Researcher: The target is the ribonuclease P protein component from Campylobacterales: MITLKSKKDFDIVYKSPKKWHNPYFILFFKENLKSSRIGFCVSKKVGNAVCRNFVKRRLRNLYRNSMSNLISGDMVLLAKSGLDKAPYSTLQSSYNHALMRLKLLQTG

The starting nanobody, numbered sequentially, is: QLQLVESGGGLVQAGGSMRLSCAASGSISNYQMGWHRQAPGKQRELVAAIRGGLIAYYDSVKGRFTISRDNTKNTVYLQMNSLKVEDTAVYYCARRVSGGGNYFYWGQGTQVTVSS

Predicted structure:
Amino acid sequence: MITLKSKKDFDIVYKSPKKWHNPYFILFFKENLKSSRIGFCVSKKVGNAVCRNFVKRRLRNLYRNSMSNLISGDMVLLAKSGLDKAPYSTLQSSYNHALMRLKLLQTG
Amino acid sequence: QLQLVESGGGLVQAGGSMRLSCAASGSISNYQMGWHRQAPGKQRELVAAIRGGLIAYYDSVKGRFTISRDNTKNTVYLQMNSLKVEDTAVYYCARRVSGGGNYFYWGQGTQVTVSS
């Protein structure tokens, strides 16, 4: 798992037209045939440090389980307040729906 | 199992041109296809990639190399112009694995040797 490091790299992904909102997070994606990277954005509005670490761990799990099926590119997952209270199965369904709607899965 | 077979390599004089072909045993239409190369003592590196309408090139080959494909023949091409000695390498065709993130099906490679 390779992560986005620079503000410039995040800004490029944020400007992509490929973005999807749901109640728990925003998914941004920029196709890039040279690399596949992930960024997690969990602001202080989400909660205290314990809550933010939990939220980041849940988002990391969603990405990790999908990354072998994704088209090549850079993703940002921006957490919203309340993500920590949702059942994981609900997060998984919402994430899978975003992938489908944005056509981010390699299909045969 | 998907097979990729490269052809068209050989010896070429610096400044010359060469076209590589990669025949796939299955469909390439919805997959990222690419050319990678490995020079002696170096790590394998991406040269060019194509998926749908998107194309990417390694910086040192931009303007000199062109990747293309023919989906009806399941074939990917690499047109190499203005060849330099530093382009000498084994060139590998690759298809990104549908479920495999950083995994690829690889061809056996074709040698390109650029003489001065």

Modeller: All structures and binding effects here are computed predictions, not laboratory measurements.

Researcher: Does Arg51Lys/Gly99Arg in the binder damage binding?

Modeller: It does; predicted binding suffers badly. Binder Arg51, in CDR2, forms a salt bridge with target Glu31 and lies against target Ile71, while Gly99, in CDR3, grazes the target. The variant has no reliable pose, so neither mutation can be singled out.

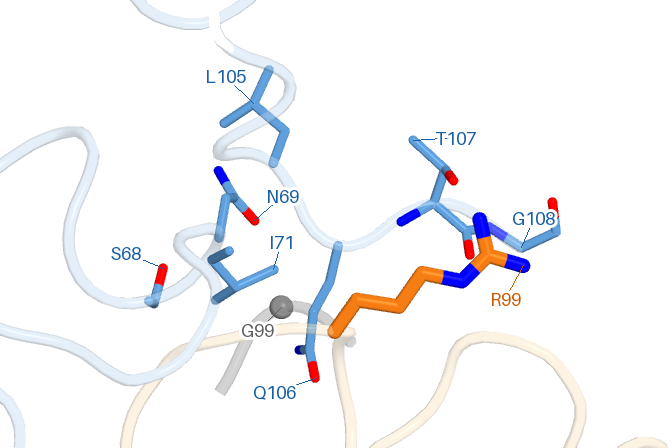
Gly99Arg overlaid on the baseline pose near target Ser68 and Asn69, with the old residue gray, the new orange and the target blue. Throughout, dashed lines are the polar contacts of just the one model drawn; some don't hold up in repeat predictions, and the text doesn't count them.

Researcher: After Ala56Glu/Tyr57Glu, how well does it bind?

Modeller: Probably far better, making this the baseline. In CDR2, Ala56 rests on target Leu33 and Lys34; Glu56 keeps the Leu33 contact and hydrogen-bonds to its backbone. Target Lys34 loses its bonds to binder residues 57 and 59, but binder Asn30 and Arg96 gain hydrogen bonds to target Gln106 and Leu33, respectively.

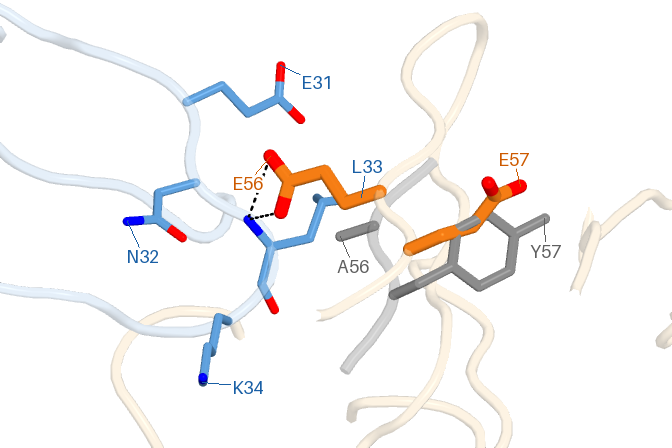
Ala56Glu/Tyr57Glu beside target Leu33 and Lys34.

Researcher: What is the effect of Glu56Ala/Gly99Leu?

Modeller: Negative, as modelled. Ala56 gives up the hydrogen bond to target Leu33. Gly99 in this baseline bonds through its backbone to target Ser36 and Leu70, whereas Leu99 only brushes target Met67 and Ser68. Either loss could matter.

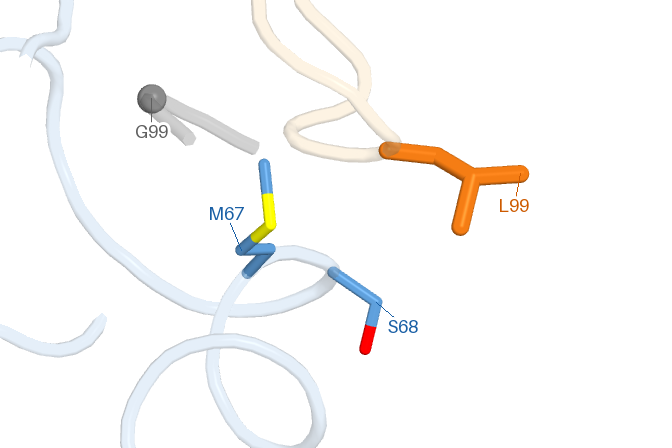
Gly99Leu near target Met67 and Ser68, with the old binder overlaid on the new pose.

Researcher: True or false: Arg51Tyr/Glu56Ala would boost affinity.

Modeller: False; predicted affinity falls sharply, and no dependable complex emerges. Tyrosine cannot supply arginine's positive charge to target Glu31, and alanine lacks Glu56's hydrogen-bonding side chain.

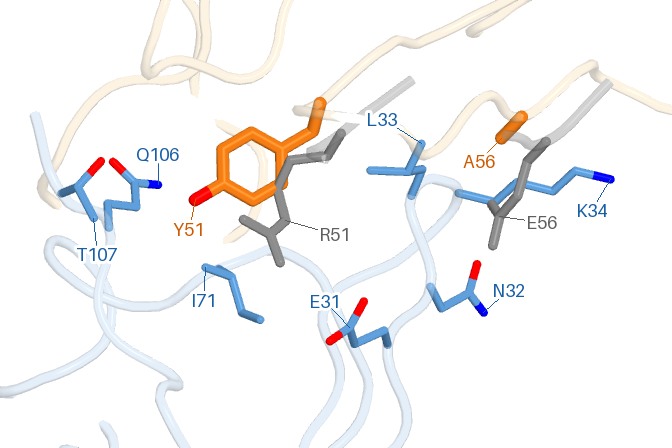
Arg51Tyr/Glu56Ala with target Glu31, Leu33 and Ile71.

Researcher: Is Arg51Leu/Gly100Tyr expected to enhance or reduce affinity?

Modeller: It is expected to reduce it greatly, with the binder's placement uncertain. Leucine cannot form the salt bridge to target Glu31, and tyrosine adds bulk where CDR3's Gly100 bonds backbone to backbone with target Met67.

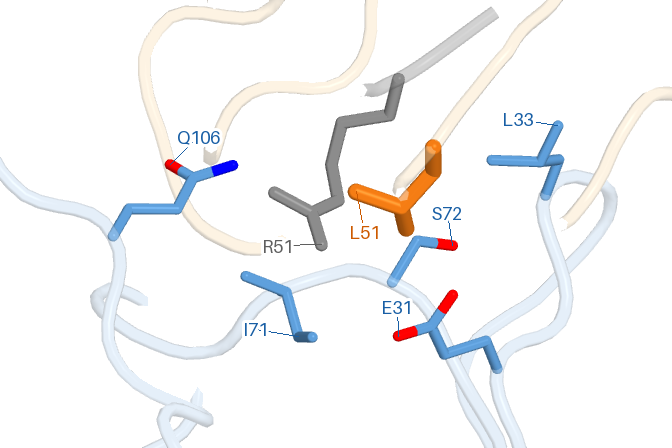
Arg51Leu with target Glu31, Leu33 and Ile71.

Researcher: Does Arg51Asn/Gly100Lys harm binding?

Modeller: Yes, severely in the prediction. The same baseline contacts are at stake, and there is no trustworthy pose to inspect. Short, neutral asparagine seems a poor partner for target Glu31, though Lys100 may contribute.

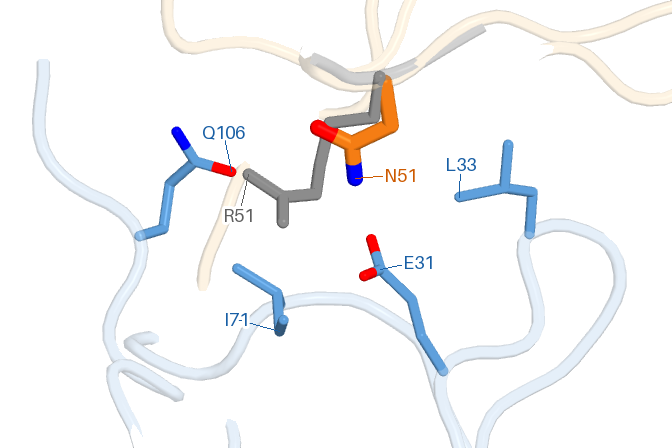
Arg51Asn overlaid on the baseline pose near target Glu31 and Ile71.

Researcher: How well does it bind after Gly99Leu/Gly100Gln?

Modeller: Probably far better, and both mutations join the baseline. Leu99 trades glycine's backbone bonds for packing against target Ser36, Met67, Leu70, Ile71 and Ser72. It also takes over the backbone bond to Met67 from position 100, where glutamine only skims the target. Covering this largely hydrophobic patch plausibly helps, but context seems to matter: alongside Ala56 and Gly100, the same leucine does not settle there.

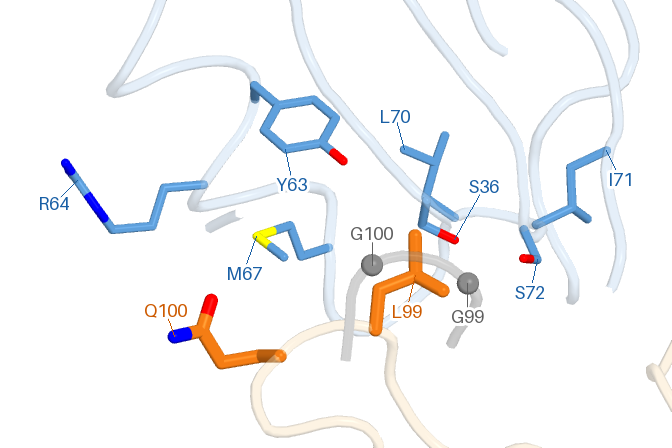
Gly99Leu/Gly100Gln near target Met67, Leu70 and Ile71, with the old binder overlaid on the new pose.

Researcher: Briefly, what does Ala49Val/Tyr58Trp do to binding?

Modeller: The computed effect is strongly negative. In CDR2, Val49 touches target Leu33 as alanine does, and Trp58 adds contact with target Lys34. However, binder Gln32 and Arg51 lose their hold on Leu33, suggesting that the extra bulk disturbs the fit around it.

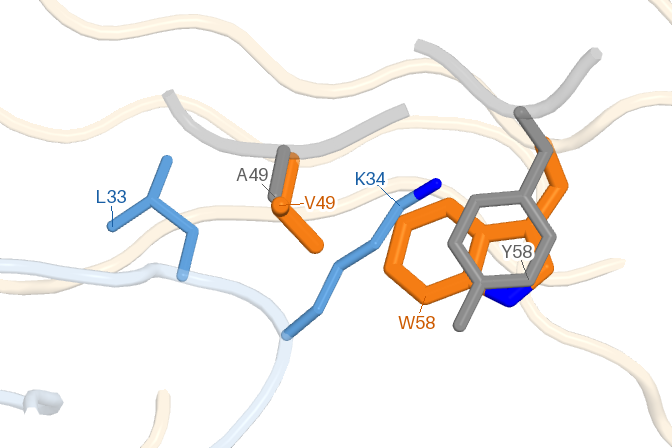
Ala49Val/Tyr58Trp beside target Leu33 and Lys34.

Researcher: True or false: Val97Ile/Ser98Arg would raise affinity.

Modeller: False; modelled affinity drops steeply. In CDR3, Ile97 preserves valine's backbone bond to target Gln106. Arg98 leans on target Ser68 but forfeits serine's hydrogen bond to the target's Met67 backbone. Binder Asn30 also loses its bond to target Leu105, and a new one from Tyr31 to target Thr107 apparently cannot compensate.

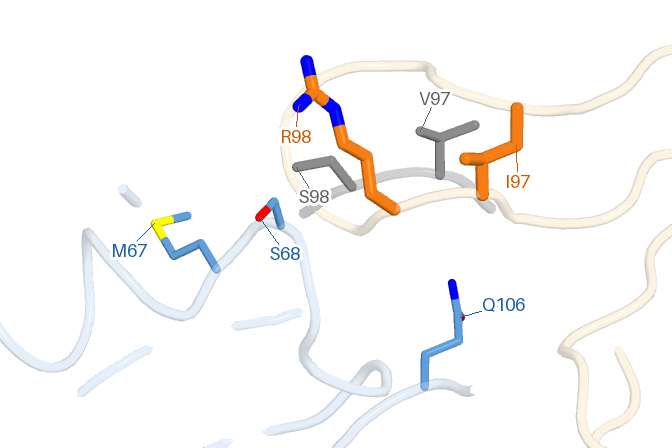
Val97Ile/Ser98Arg with target Met67, Ser68 and Gln106.

Researcher: Should Gln32Tyr/Leu54Asn strengthen or weaken binding?

Modeller: It is expected to weaken it greatly, leaving no credible pose. In the baseline, CDR1's Gln32 hydrogen-bonds to the backbone of target Leu33, and CDR2's Leu54 covers target Glu31 and Leu33. A bulky ring and a smaller polar side chain might each spoil that arrangement.

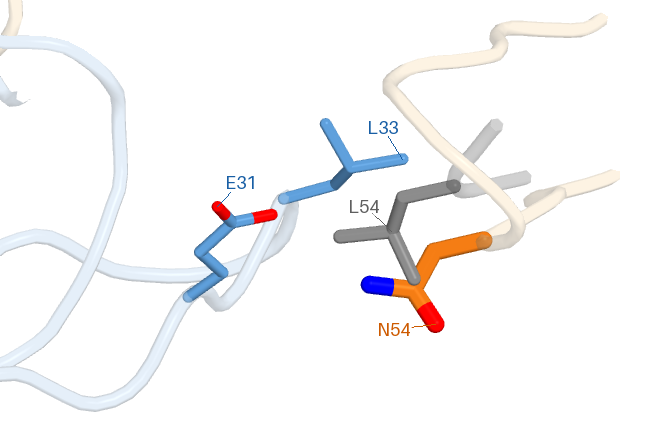
Leu54Asn beside target Glu31 and Leu33.

Researcher: Does Gln32Tyr/Ser98Arg impair binding?

Modeller: It does; predicted binding is far worse, and the pose is unresolved. Both original side chains hydrogen-bond to target backbone, at Leu33 and Met67, and larger replacements may not fit so close to it.

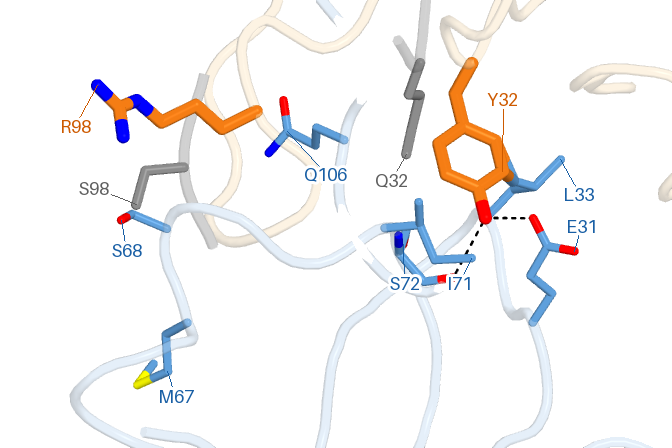
Gln32Tyr/Ser98Arg with target Leu33, Met67 and Ser68.

Researcher: How does binding fare after Arg51Leu/Gln100Tyr?

Modeller: Probably much worse, with no convincing placement. Gln100 only grazes target Arg64 and Met67, so losing Arg51's salt bridge to target Glu31 is the likelier cause, although tyrosine's part cannot be separated.

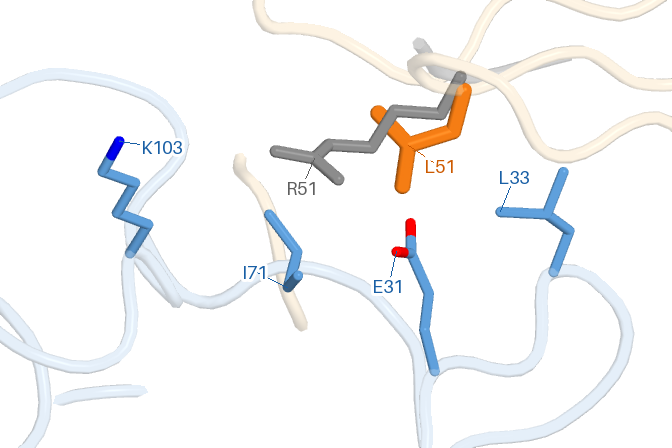
Arg51Leu overlaid on the baseline pose near target Glu31, Leu33 and Ile71.

Researcher: What is the effect of Glu56Ala/Leu99Gly, in short?

Modeller: Strongly negative, by prediction. Ala56 touches target Leu33 and Lys34, as Glu56 now does. Gly99 regains backbone bonds to target Ser36 and Leu70 but has no side chain to cover the hydrophobic patch, which may be the greater cost.

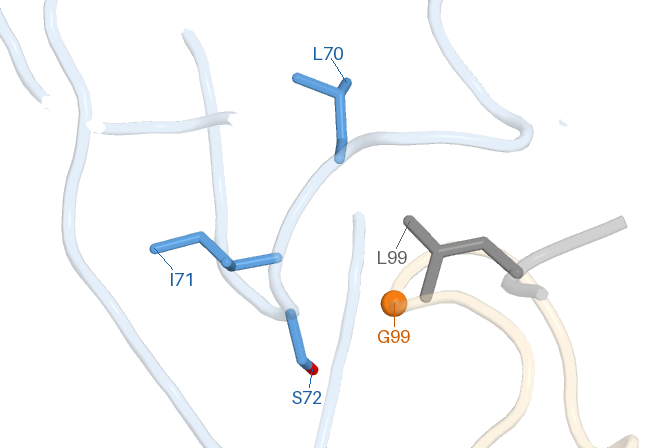
Leu99Gly near target Leu70, Ile71 and Ser72, with the old binder overlaid on the new pose.

Researcher: True or false: Leu54Met/Leu99Phe would increase affinity.

Modeller: False; computed affinity is much lower. Met54 retains leucine's contacts with target Glu31 and Leu33. Phe99 still meets target Ser36, Ile71 and Ser72 but loses Leu70 and Met67, including the backbone bond. Shape appears to count as well as hydrophobicity.

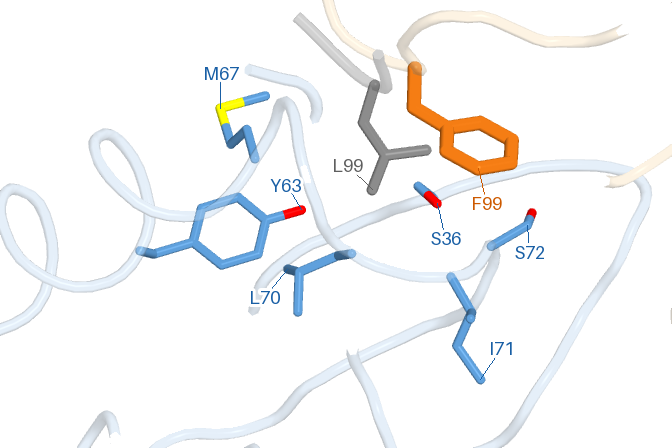
Leu99Phe with target Ser36, Met67, Leu70 and Ile71.

Researcher: Is Glu56Tyr/Glu57Phe expected to be enhancing or reducing?

Modeller: It is expected to enhance affinity, and it becomes the baseline. Tyr56 lies against target Leu33 and Lys34, as glutamate does. Glu57 brushes Lys34, while Phe57 makes no lasting contact. A ring at 56 may suit those target side chains' nonpolar parts, but the contacts alone don't explain the gain.

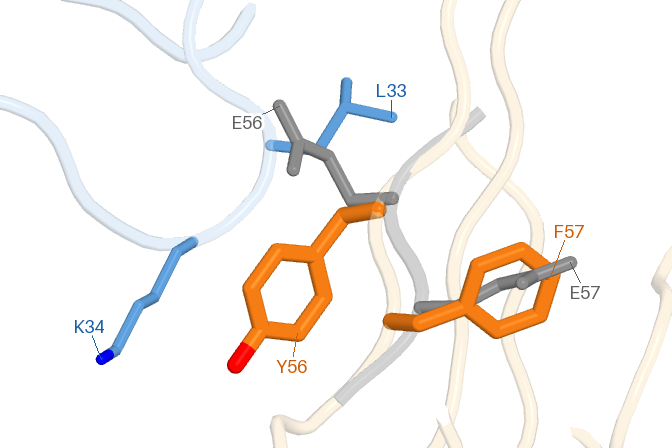
Glu56Tyr/Glu57Phe beside target Leu33 and Lys34.

Researcher: Does Ile50Val/Leu99Asp damage binding?

Modeller: Yes, predicted binding suffers heavily. Position 50, in CDR2, hardly reaches target Leu33 either way. Asp99 hydrogen-bonds to target Ser36 but loses leucine's packing and its backbone bond to target Met67. A charge probably suits this patch poorly.

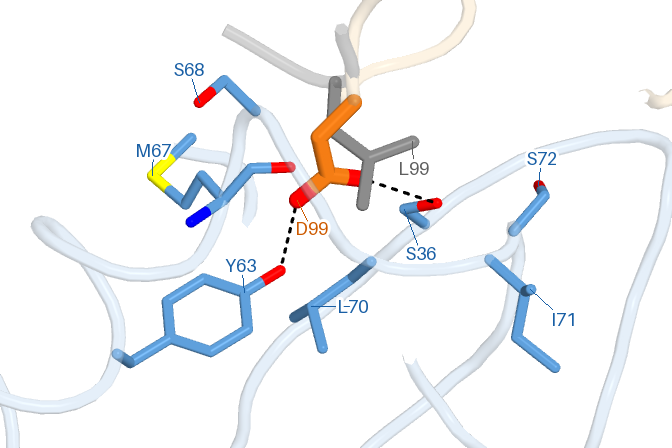
Leu99Asp with target Ser36, Met67 and Leu70.

Researcher: Which design ranks highest overall?

Modeller: The one carrying Ala56Tyr/Tyr57Phe/Gly99Leu/Gly100Gln relative to the start, with far better predicted binding and a confidently modelled interface: QLQLVESGGGLVQAGGSMRLSCAASGSISNYQMGWHRQAPGKQRELVAAIRGGLIYFYDSVKGRFTISRDNTKNTVYLQMNSLKVEDTAVYYCARRVSLQGNYFYWGQGTQVTVSS

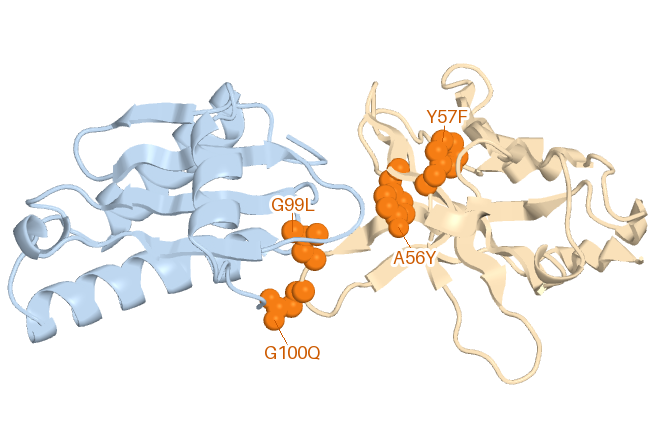
The final complex, with the target pale blue, the binder pale orange and the side chains changed from the start as orange spheres.

Researcher: What does this target want from a binder?

Modeller: The predictions favor two main contact areas, though paired mutations leave each residue's share an inference. Around target Glu31 and Leu33, they favor binder Arg51 for the salt bridge, Gln32 for a hydrogen bond to the backbone, small Ala49, hydrophobic Leu54, and Tyr56 accompanied by Phe57.

At target Met67 and Leu70, they favor aliphatic Leu99 in CDR3, flanked by small Ser98 and by Gln100. Binder Asn30, Tyr31 and Val97 add contacts around target Gln106.

They argue against replacing Arg51, even with lysine, against extra bulk at 32, 49 or 98, and against exchanging a well-seated Leu99 for glycine, an aromatic ring or a charge.